# Editing a minibinder against a CopG domain protein from a Thermoprotei archaeon

A lysine stands out on the target surface studied here, its positive charge set beside a long stretch of helix rich in leucine, valine and isoleucine. The target is a ribbon-helix-helix CopG domain-containing protein from a Thermoprotei archaeon, and the binder is a 72-residue miniprotein. Every structure and outcome below is computed from a model of the interface, and none is measured.

Target sequence: MRGPMSGGRSGWLRVNLPAPITQTIDRLKKERGEPRWRVIARALLTYAAIQDDLDRRLYYVNKLLTGWTYVKVYISLRGQKRVTDEEVNHQIKRFKKTLMQIQDRLHIRTIHLIPLLDSLAKGANGRKIAEINDEIREIIKALLVAEVGGES

Starting binder: DEYFRVRIDISNSRKKDEKEIRKLAESLLKKTGGEYEIRVFRDAFGDFILFIQYKSKDKRPFVLAAIKLFLN

Computed backbone of the complex, before any changes:
């Protein structure tokens, strides 16, 4: 790192690192045949990418849980005649969008839920709800697997 | 400095007693160190629906707690 530059250019950073950290940097330096700054840069960029991926996955977990809950709530309200079939279908359509986003962006299979949701829209029952609950549990498990290699 | 408010609407199909679901939710949410409010009702299919309002500097622990509520 060189120079006190702004606007995204290089700059000086001075830190006092504990010995175990310095030893790890030097071990990786020898192992990879790289200068210290490249070891540090690789570690920081990797850490940042892992944190960004975790945030992205948790964002979709939240959308998944909230979207499914709204579908269930609206189906219950339809049974109470407090919302219409059209309002239920709207919530199901929104949830399908979330499922397709997860599949397209995170490469986790969700397309198999579409027929189940279509069946649910026509006539809800506890068995269909339980089946969808189980599938959503599997999707959440897949979303929580922190495998960077699965990123496209 | 500033807290944010996060709402996660979740459901739990594995508990049959409102006291049990509240106890589980309280135990998980207390660990996050945030402020929270839990409303519980039962849907037409016997599942509990939890509406949770949460105030914390970091929403990650809250989302993780919500996952545990859904999975248990």
């Amino acid at each position: 790192m060189r120079g006190p530059m702004s606007g995204g250019r290089s700059g000086w950073l001075r830190v006092n690192l504990p010995a175990p950290i310095t030893q790890t940097i030097d071990r990786l330096k020898k192992e990879r045949g790289e200068p210290r700054w490249r070891v540090i840069a690789r570690a920081l960029l990797t850490y940042a990418a892992i944190q960004d991926d975790l945030d992205r996955r948790l964002y979709y977990v939240n959308k998944l849980l909230t979207g499914w809950t709204y579908v269930k709530v609206y189906i219950s309200l339809r049974g109470q005649k407090r919302v219409t079939d059209e309002e239920v279908n709207h919530q199901i359509k929104r949830f399908k969008k979330t499922l397709m986003q997860i599949q397209d962006r995170l490469h986790i299979r969700t397309i198999h839920l579409i027929p189940l949701l279509d069946s649910l829209a026509k006539g809800a029952n506890g068995r269909k709800i339980a089946e969808i609950n189980d599938e959503i549990r599997e999707i959440i498990k897949a979303l929580l697997v922190a495998e960077v290699g699965g990123e496209s | 400095d500033e807290y944010f408010r996060v709402r996660i609407d979740i459901s739990n199909s594995r508990k049959k007693d409102e006291k049990e679901i509240r106890k589980l939710a309280e135990s998980l949410l207390k660990k996050t160190g945030g402020e929270y409010e839990i409303r519980v009702f039962r849907d037409a299919f016997g599942d509990f629906i939890l509406f949770i309002q949460y105030k914390s500097k970091d929403k990650r622990p809250f989302v993780l707690a919500a996952i545990k509520l859904f999975l248990n």

In the starting model, that lysine, K72, forms a hydrogen bond with binder S11 and a salt bridge with binder D47. The binder's first strand runs past target L65, T69 and Y70, while a loop places binder F45 against target I75, I129 and residues 124 to 126. The binder's second helix reaches from target Q51 and D55 across a nonpolar surface to R137.

All edits are to the binder. Each variant is made from and compared with the baseline, the best design up to that point, which is initially the starting binder.

## F41L and R60Y

Predicted binding is reduced, and both edits are dropped. Binder F41, in the second strand, has no steady target contact. Binder R60, in the second helix, hydrogen bonds to target Q51, forms a salt bridge with D55 and rests against L58. Tyrosine cannot supply the charge for that bridge, a plausible cost, but the variant has no reliable placement on the target and either edit could be responsible.

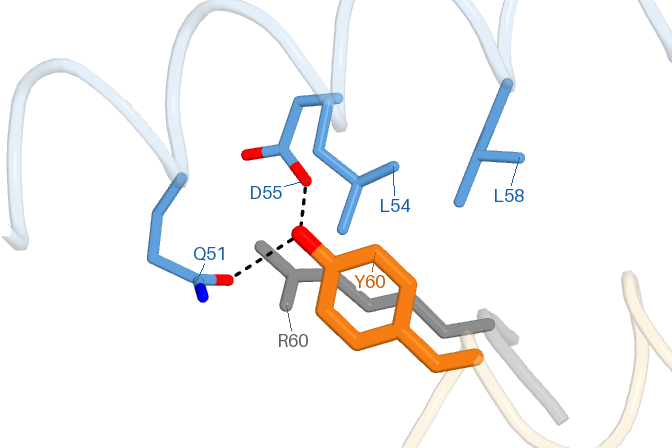
R60Y beside target Q51, L54, D55 and L58, with the old side chain gray, the new one orange and target residues blue. Only one of the repeated predictions is pictured each time, with dashes for its possible hydrogen bonds; the discussion ignores those that don't recur across predictions.

## I10L and L71I

With this pair, computed binding goes down and the baseline stays. In the baseline, binder I10 in the first strand lies against target L65, and binder L71 at the end of the second helix touches target R137. Both edits keep the nonpolar character and only move a branch point. Shape may therefore matter at one of these positions, although the modelled complex is too uncertain to say which.

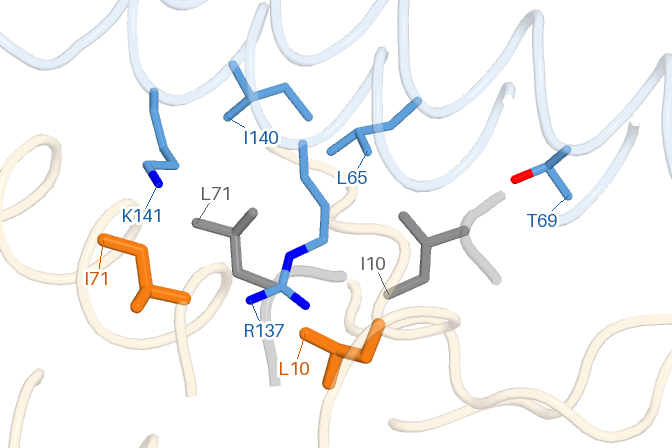
L71I and I10L with target L65, T69, R137, I140 and K141.

## R7E

R7E reduces predicted binding and is not kept. Binder R7, in the first strand, only grazes target Y70, so its contacts do not explain the result. The charge reversal might disturb the strand or its approach to the target, but no dependable bound structure emerges to show this.

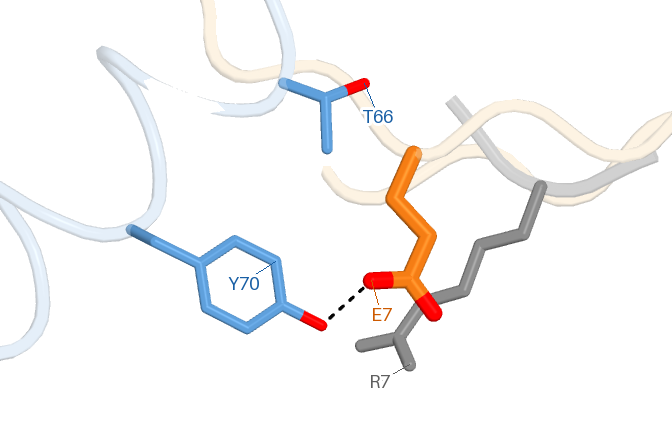
R7E near target T66 and Y70.

## S11E and L71D

Computed binding goes down, so neither edit is retained. Binder S11, in the first strand, hydrogen bonds to target K72, and binder L71 leans on target R137. Acids might seem natural partners for these basic residues, but glutamate needs more room than serine, and aspartate gives up leucine's nonpolar surface. Either could be the cost, and the variant's position on the target is unresolved.

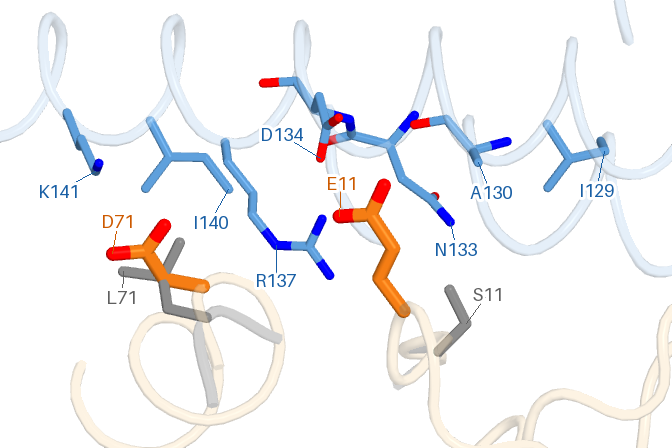
S11E and L71D laid onto the earlier design's pose, with target residues including N133, R137 and K141.

## A44R and I67L

This variant has reduced predicted binding and is set aside. Binder A44 sits in a loop against target S76, to which its backbone forms a hydrogen bond. Binder I67, in the second helix, fits against target V61 and L144. Arginine could crowd the loop, or leucine could fit the nonpolar patch less well, but the model settles on no clear arrangement.

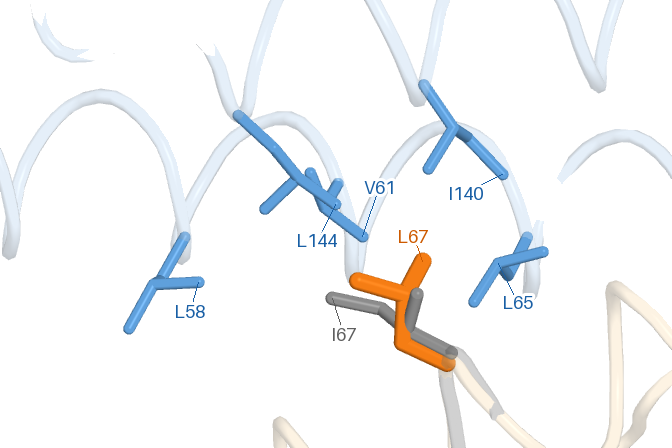
I67L laid onto the earlier design's pose, among target L58, V61, L65, I140 and L144.

## S11D

On its own, S11D lowers computed binding, and serine stays. The edit replaces the hydroxyl that bonds to target K72 with a carboxylate, and the complex can no longer be modelled with confidence. Binder D47 already pairs with that lysine, so a second acid may bring repulsion and a cost in shedding water for little extra attraction.

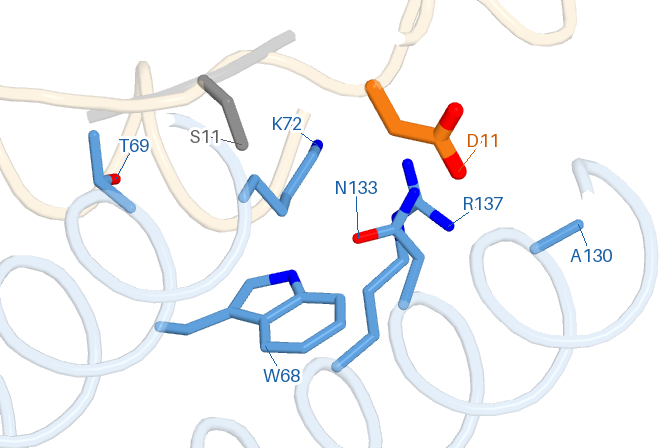
S11D laid onto the earlier design's pose, near target W68, T69, K72, N133 and R137.

## S13E and R60K

Predicted binding is reduced again, leaving the baseline in place. Binder S13, in a loop, hydrogen bonds to target R137, while binder R60 engages target Q51 and D55. Lysine keeps the positive charge but lacks arginine's broad array of hydrogen bond donors, which may be needed to reach both partners. The variant's placement is doubtful, and S13E could equally account for the loss.

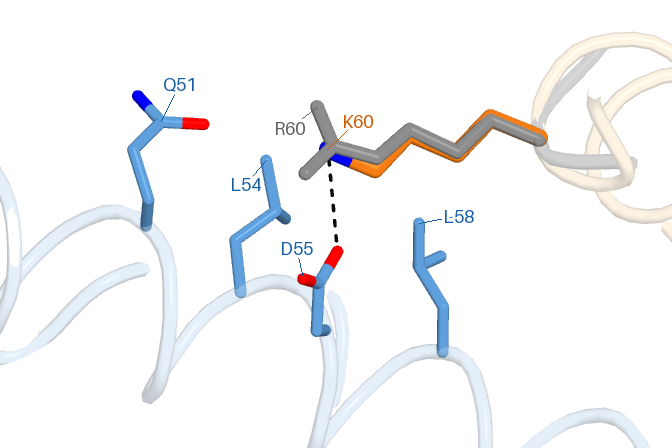
R60K with target Q51, L54, D55 and L58.

## S11A

Computed binding goes down with S11A, which is discarded. Alanine lacks the hydroxyl that hydrogen bonds to target K72, and no trustworthy complex results. Taken with the acidic replacements, this suggests that binder position 11 suits a small, neutral side chain that can accept a hydrogen bond.

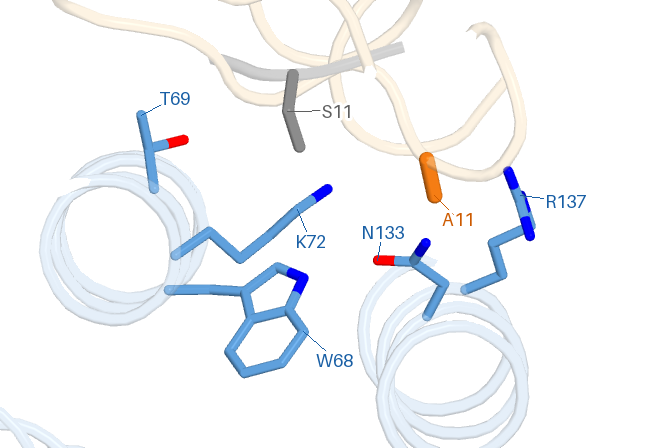
S11A laid onto the earlier design's pose, near target W68, T69, K72, N133 and R137.

## R14Y

The tyrosine variant shows reduced predicted binding and goes no further. Binder R14, in a loop, lies against target R137 despite their like charges. Tyrosine would remove that repulsion, yet the binder finds no convincing position. The contacts leave this unexplained, though arginines can stack on each other, and R14 may also help shape its loop.

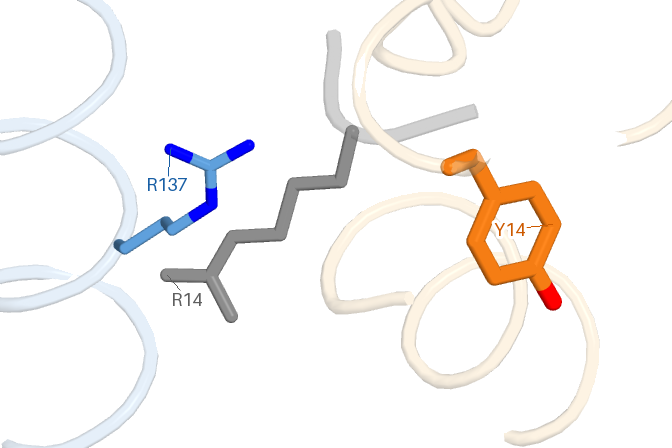
R14Y next to target R137.

## R7H

Predicted binding is essentially unchanged, so the baseline keeps its arginine. Whereas binder R7 only brushes target Y70, H7 rests on T69 and Y70 and forms a backbone hydrogen bond to T69. Binder V63 also gains target V61. However, binder D47 loses its packing and salt bridge with target K72, and binder F45 loses target I75. The gains and losses appear to cancel.

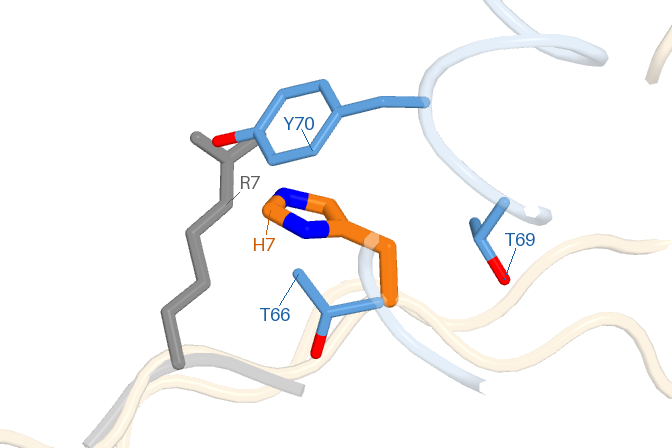
R7H with target T66, T69 and Y70, the old binder laid onto the new pose.

## R14L and V63F

Together these edits reduce predicted binding, and both are abandoned. Leucine replaces the binder arginine beside target R137, while phenylalanine replaces a valine in the second helix that touches target L58. The rigid ring may be too bulky there, but R14Y already suggests that losing the arginine could suffice. The complex is too uncertain to separate these possibilities.

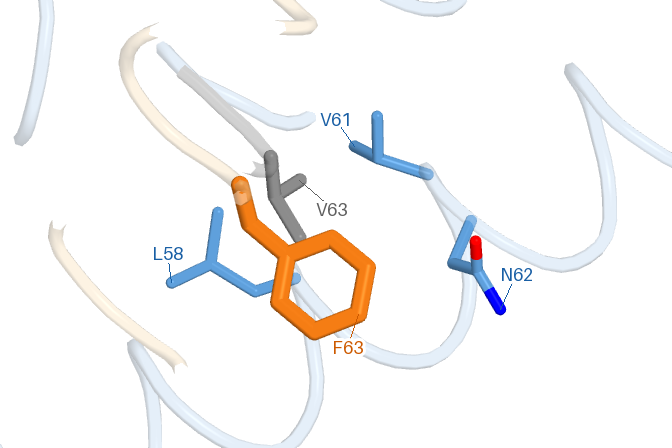
V63F with target L58, V61 and N62.

## F41M and A66E

Computed binding goes down, and the baseline is retained. Binder F41 has no lasting target contact, so methionine there might act through the binder's own fold. Binder A66, in the second helix, makes only glancing contact with target L65, and glutamate would bring a charge close to this nonpolar residue. With no secure model of the complex, both explanations are tentative.

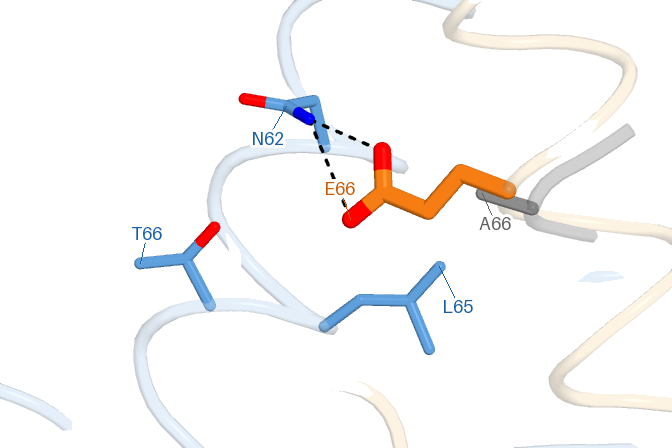
A66E near target N62, L65 and T66.

## I10M and D47E

Predicted binding is reduced for this pair, which is not adopted. Binder I10 contacts target L65, and binder D47, in the third strand, forms a salt bridge with target K72 and a hydrogen bond to N133. The edits keep each residue's chemical class but add length and flexibility. Either could spoil a close fit, although the variant's bound geometry is undetermined.

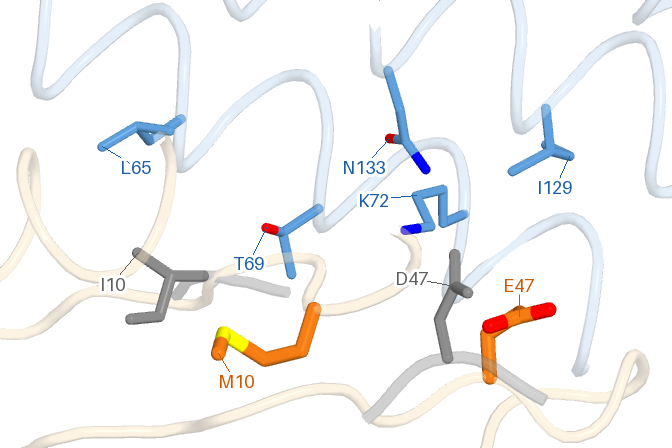
D47E and I10M laid onto the earlier design's pose, with target L65, T69, K72, I129 and N133.

## I8N and D9N

The two asparagines lower computed binding and are left behind. In the first strand, binder I8 lightly touches target N62 and T66, while binder D9 lies on target T69 and Y70 with a backbone hydrogen bond to T69. Asparagine favors a strand less than isoleucine does, so this edge of the binder may loosen. No clear docking arrangement is predicted, and neither edit can be singled out.

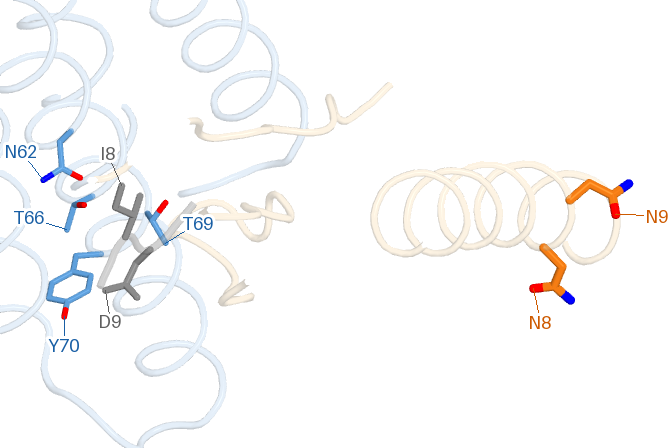
D9N and I8N laid onto the earlier design's pose, beside target N62, T66, T69 and Y70.

## D47N

Predicted binding is reduced by D47N, so aspartate remains. Asparagine has nearly the same shape and could still hydrogen bond to target N133, but it cannot form the salt bridge with K72. Although the variant's placement is unreliable, this single edit suggests that the charge matters. The earlier glutamate variant hints that length does too, with the caveat that it also carries I10M.

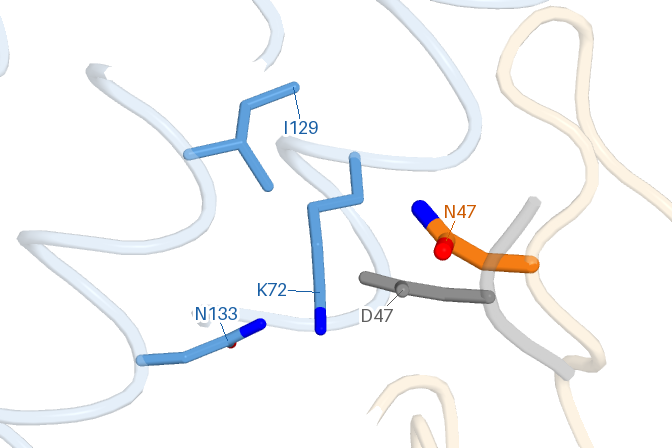
D47N with target K72, I129 and N133.

## V63L and L64Y

Predicted binding is greatly improved, and this variant becomes the baseline. Both positions lie in the binder's second helix. Previously V63 rests on target L58 and L64 hardly reaches it. Now L63 contacts target N62, Y64 lies against L58, and binder R60 gains contact with target L54.

The larger side chains appear to cover the target helix more fully, with the tyrosine ring offering L58 a broad face. Leucine also favors a helix more than valine does and is less bulky than the phenylalanine tried earlier. Neither edit is tested alone, so the credit belongs to the pair.

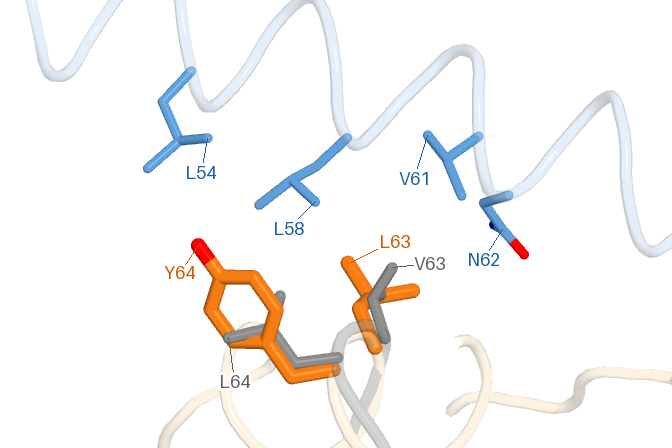
V63L and L64Y with target L54, L58, V61 and N62.

## R14H

Against the new baseline, computed binding goes down sharply, and the edit is rejected. Histidine is shorter than arginine and mostly neutral, so it should ease any repulsion from target R137, yet the binder is no longer placed with confidence. Every replacement tried at binder position 14 accompanies a loss. This suggests a role for the arginine that its contacts do not reveal.

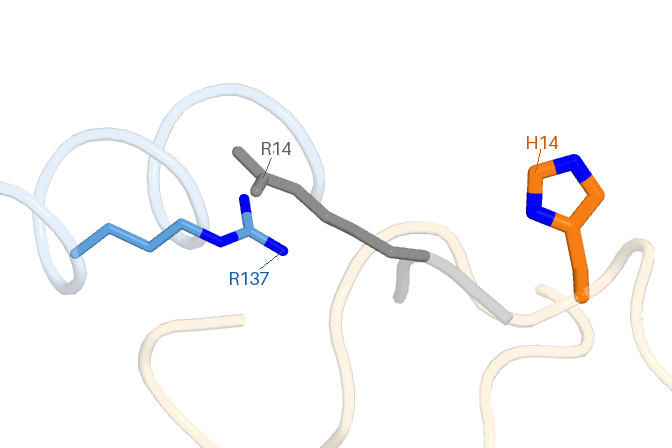
R14H laid onto the earlier design's pose, next to target R137.

## D9A

D9A brings a large improvement in predicted binding and joins V63L and L64Y in the baseline. Before the edit, binder D9 rests on target T69 and Y70, hydrogen bonding to Y70 and, through its backbone, to T69. Alanine gives up the bond to Y70 but keeps the other contacts. It also touches target T66, and its backbone bonds to both the backbone and the side chain of that threonine.

Elsewhere, the backbone of binder R7 bonds to target N62, and binder F51 meets target Y70. Binder S11 loses a backbone bond to target T69, while binder R14 and F45 lose their packing against target R137 and G126, respectively. A small nonpolar side chain probably lets the strand settle closer to the target helix without burying a charge. Asparagine, tried earlier with I8N, would not have freed this space.

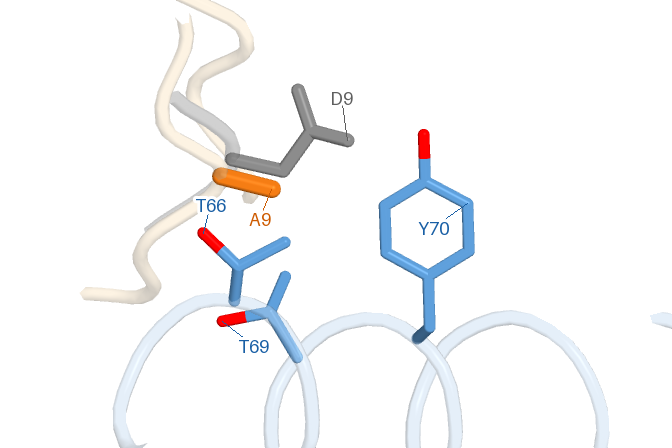
D9A with target T66, T69 and Y70.

## R7S and A44S

Predicted binding stays about the same, and neither edit is carried forward. Binder S7 replaces R7's backbone bond to target N62 with packing and backbone bonds at T66 and T69. Binder S44 keeps the loop's contacts with target S76 and adds a side-chain hydrogen bond to it.

Binder R5 now bonds through its backbone to target N62, and binder V6 takes over from I8 against target N62 and L65. Binder A9 loses its bond to the backbone of target T66. The strand seems to slide by two residues, exchanging one set of contacts for a comparable one.

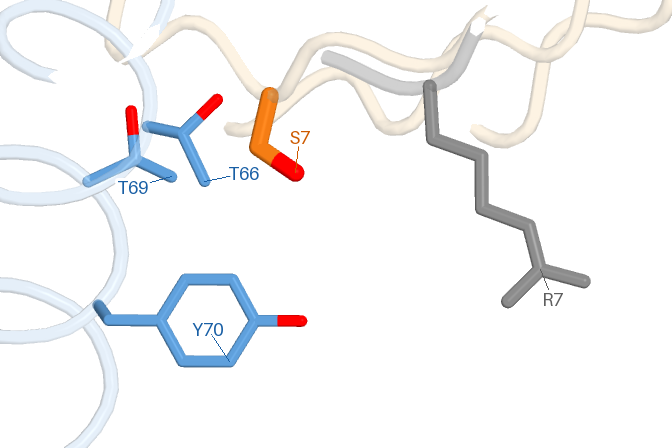
R7S with target T66, T69 and Y70, the old binder laid onto the new pose.

## The final design

The best design overall carries D9A, V63L and L64Y. Its predicted binding is greatly improved over the start, and its interface is modelled with confidence.

Final binder: DEYFRVRIAISNSRKKDEKEIRKLAESLLKKTGGEYEIRVFRDAFGDFILFIQYKSKDKRPFLYAAIKLFLN

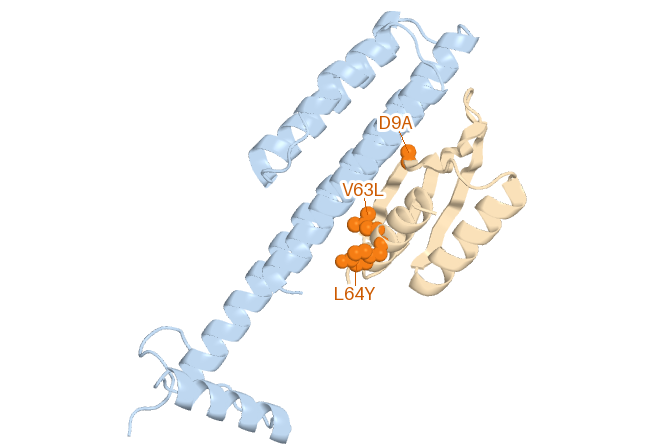
The final complex, with the target pale blue, the binder pale orange and the side chains that differ from the start as orange spheres.

## What the predictions favor at this site

The predictions favor a binder strand lying close along target N62, T66, T69 and Y70, held largely by backbone hydrogen bonds. Binder position 9 does best with a small alanine, flanked by isoleucines at 8 and 10 that cover target L65. Binder I49 adds nonpolar contact with target T69 and V73, and binder F51 with Y70. Position 7 tolerates histidine and, alongside A44S, serine, but disfavors glutamate.

In the second helix, the preferred pair is leucine at 63 and tyrosine at 64, over target L58 and N62. Binder I67 covers target V61 and L144, while binder F70 and L71 reach toward R137. In the loop, binder A44 meets target S76, and binder F45 provides an aromatic contact with I75 and I129. Of these, F45 and F70 are never varied, so only their modelled contacts support them.

The polar preferences appear narrow: serine at 11 and aspartate at 47 for target K72, arginine at 60 for target Q51 and D55, and arginine at 14 despite the nearby target R137. The predictions argue against neutralizing binder D47, replacing S11 or R14, or adding acids simply because a target lysine or arginine is near. Because the unfavorable variants all lack a reliable bound structure, and many combine edits, these cautions are firmest where a single edit supports them.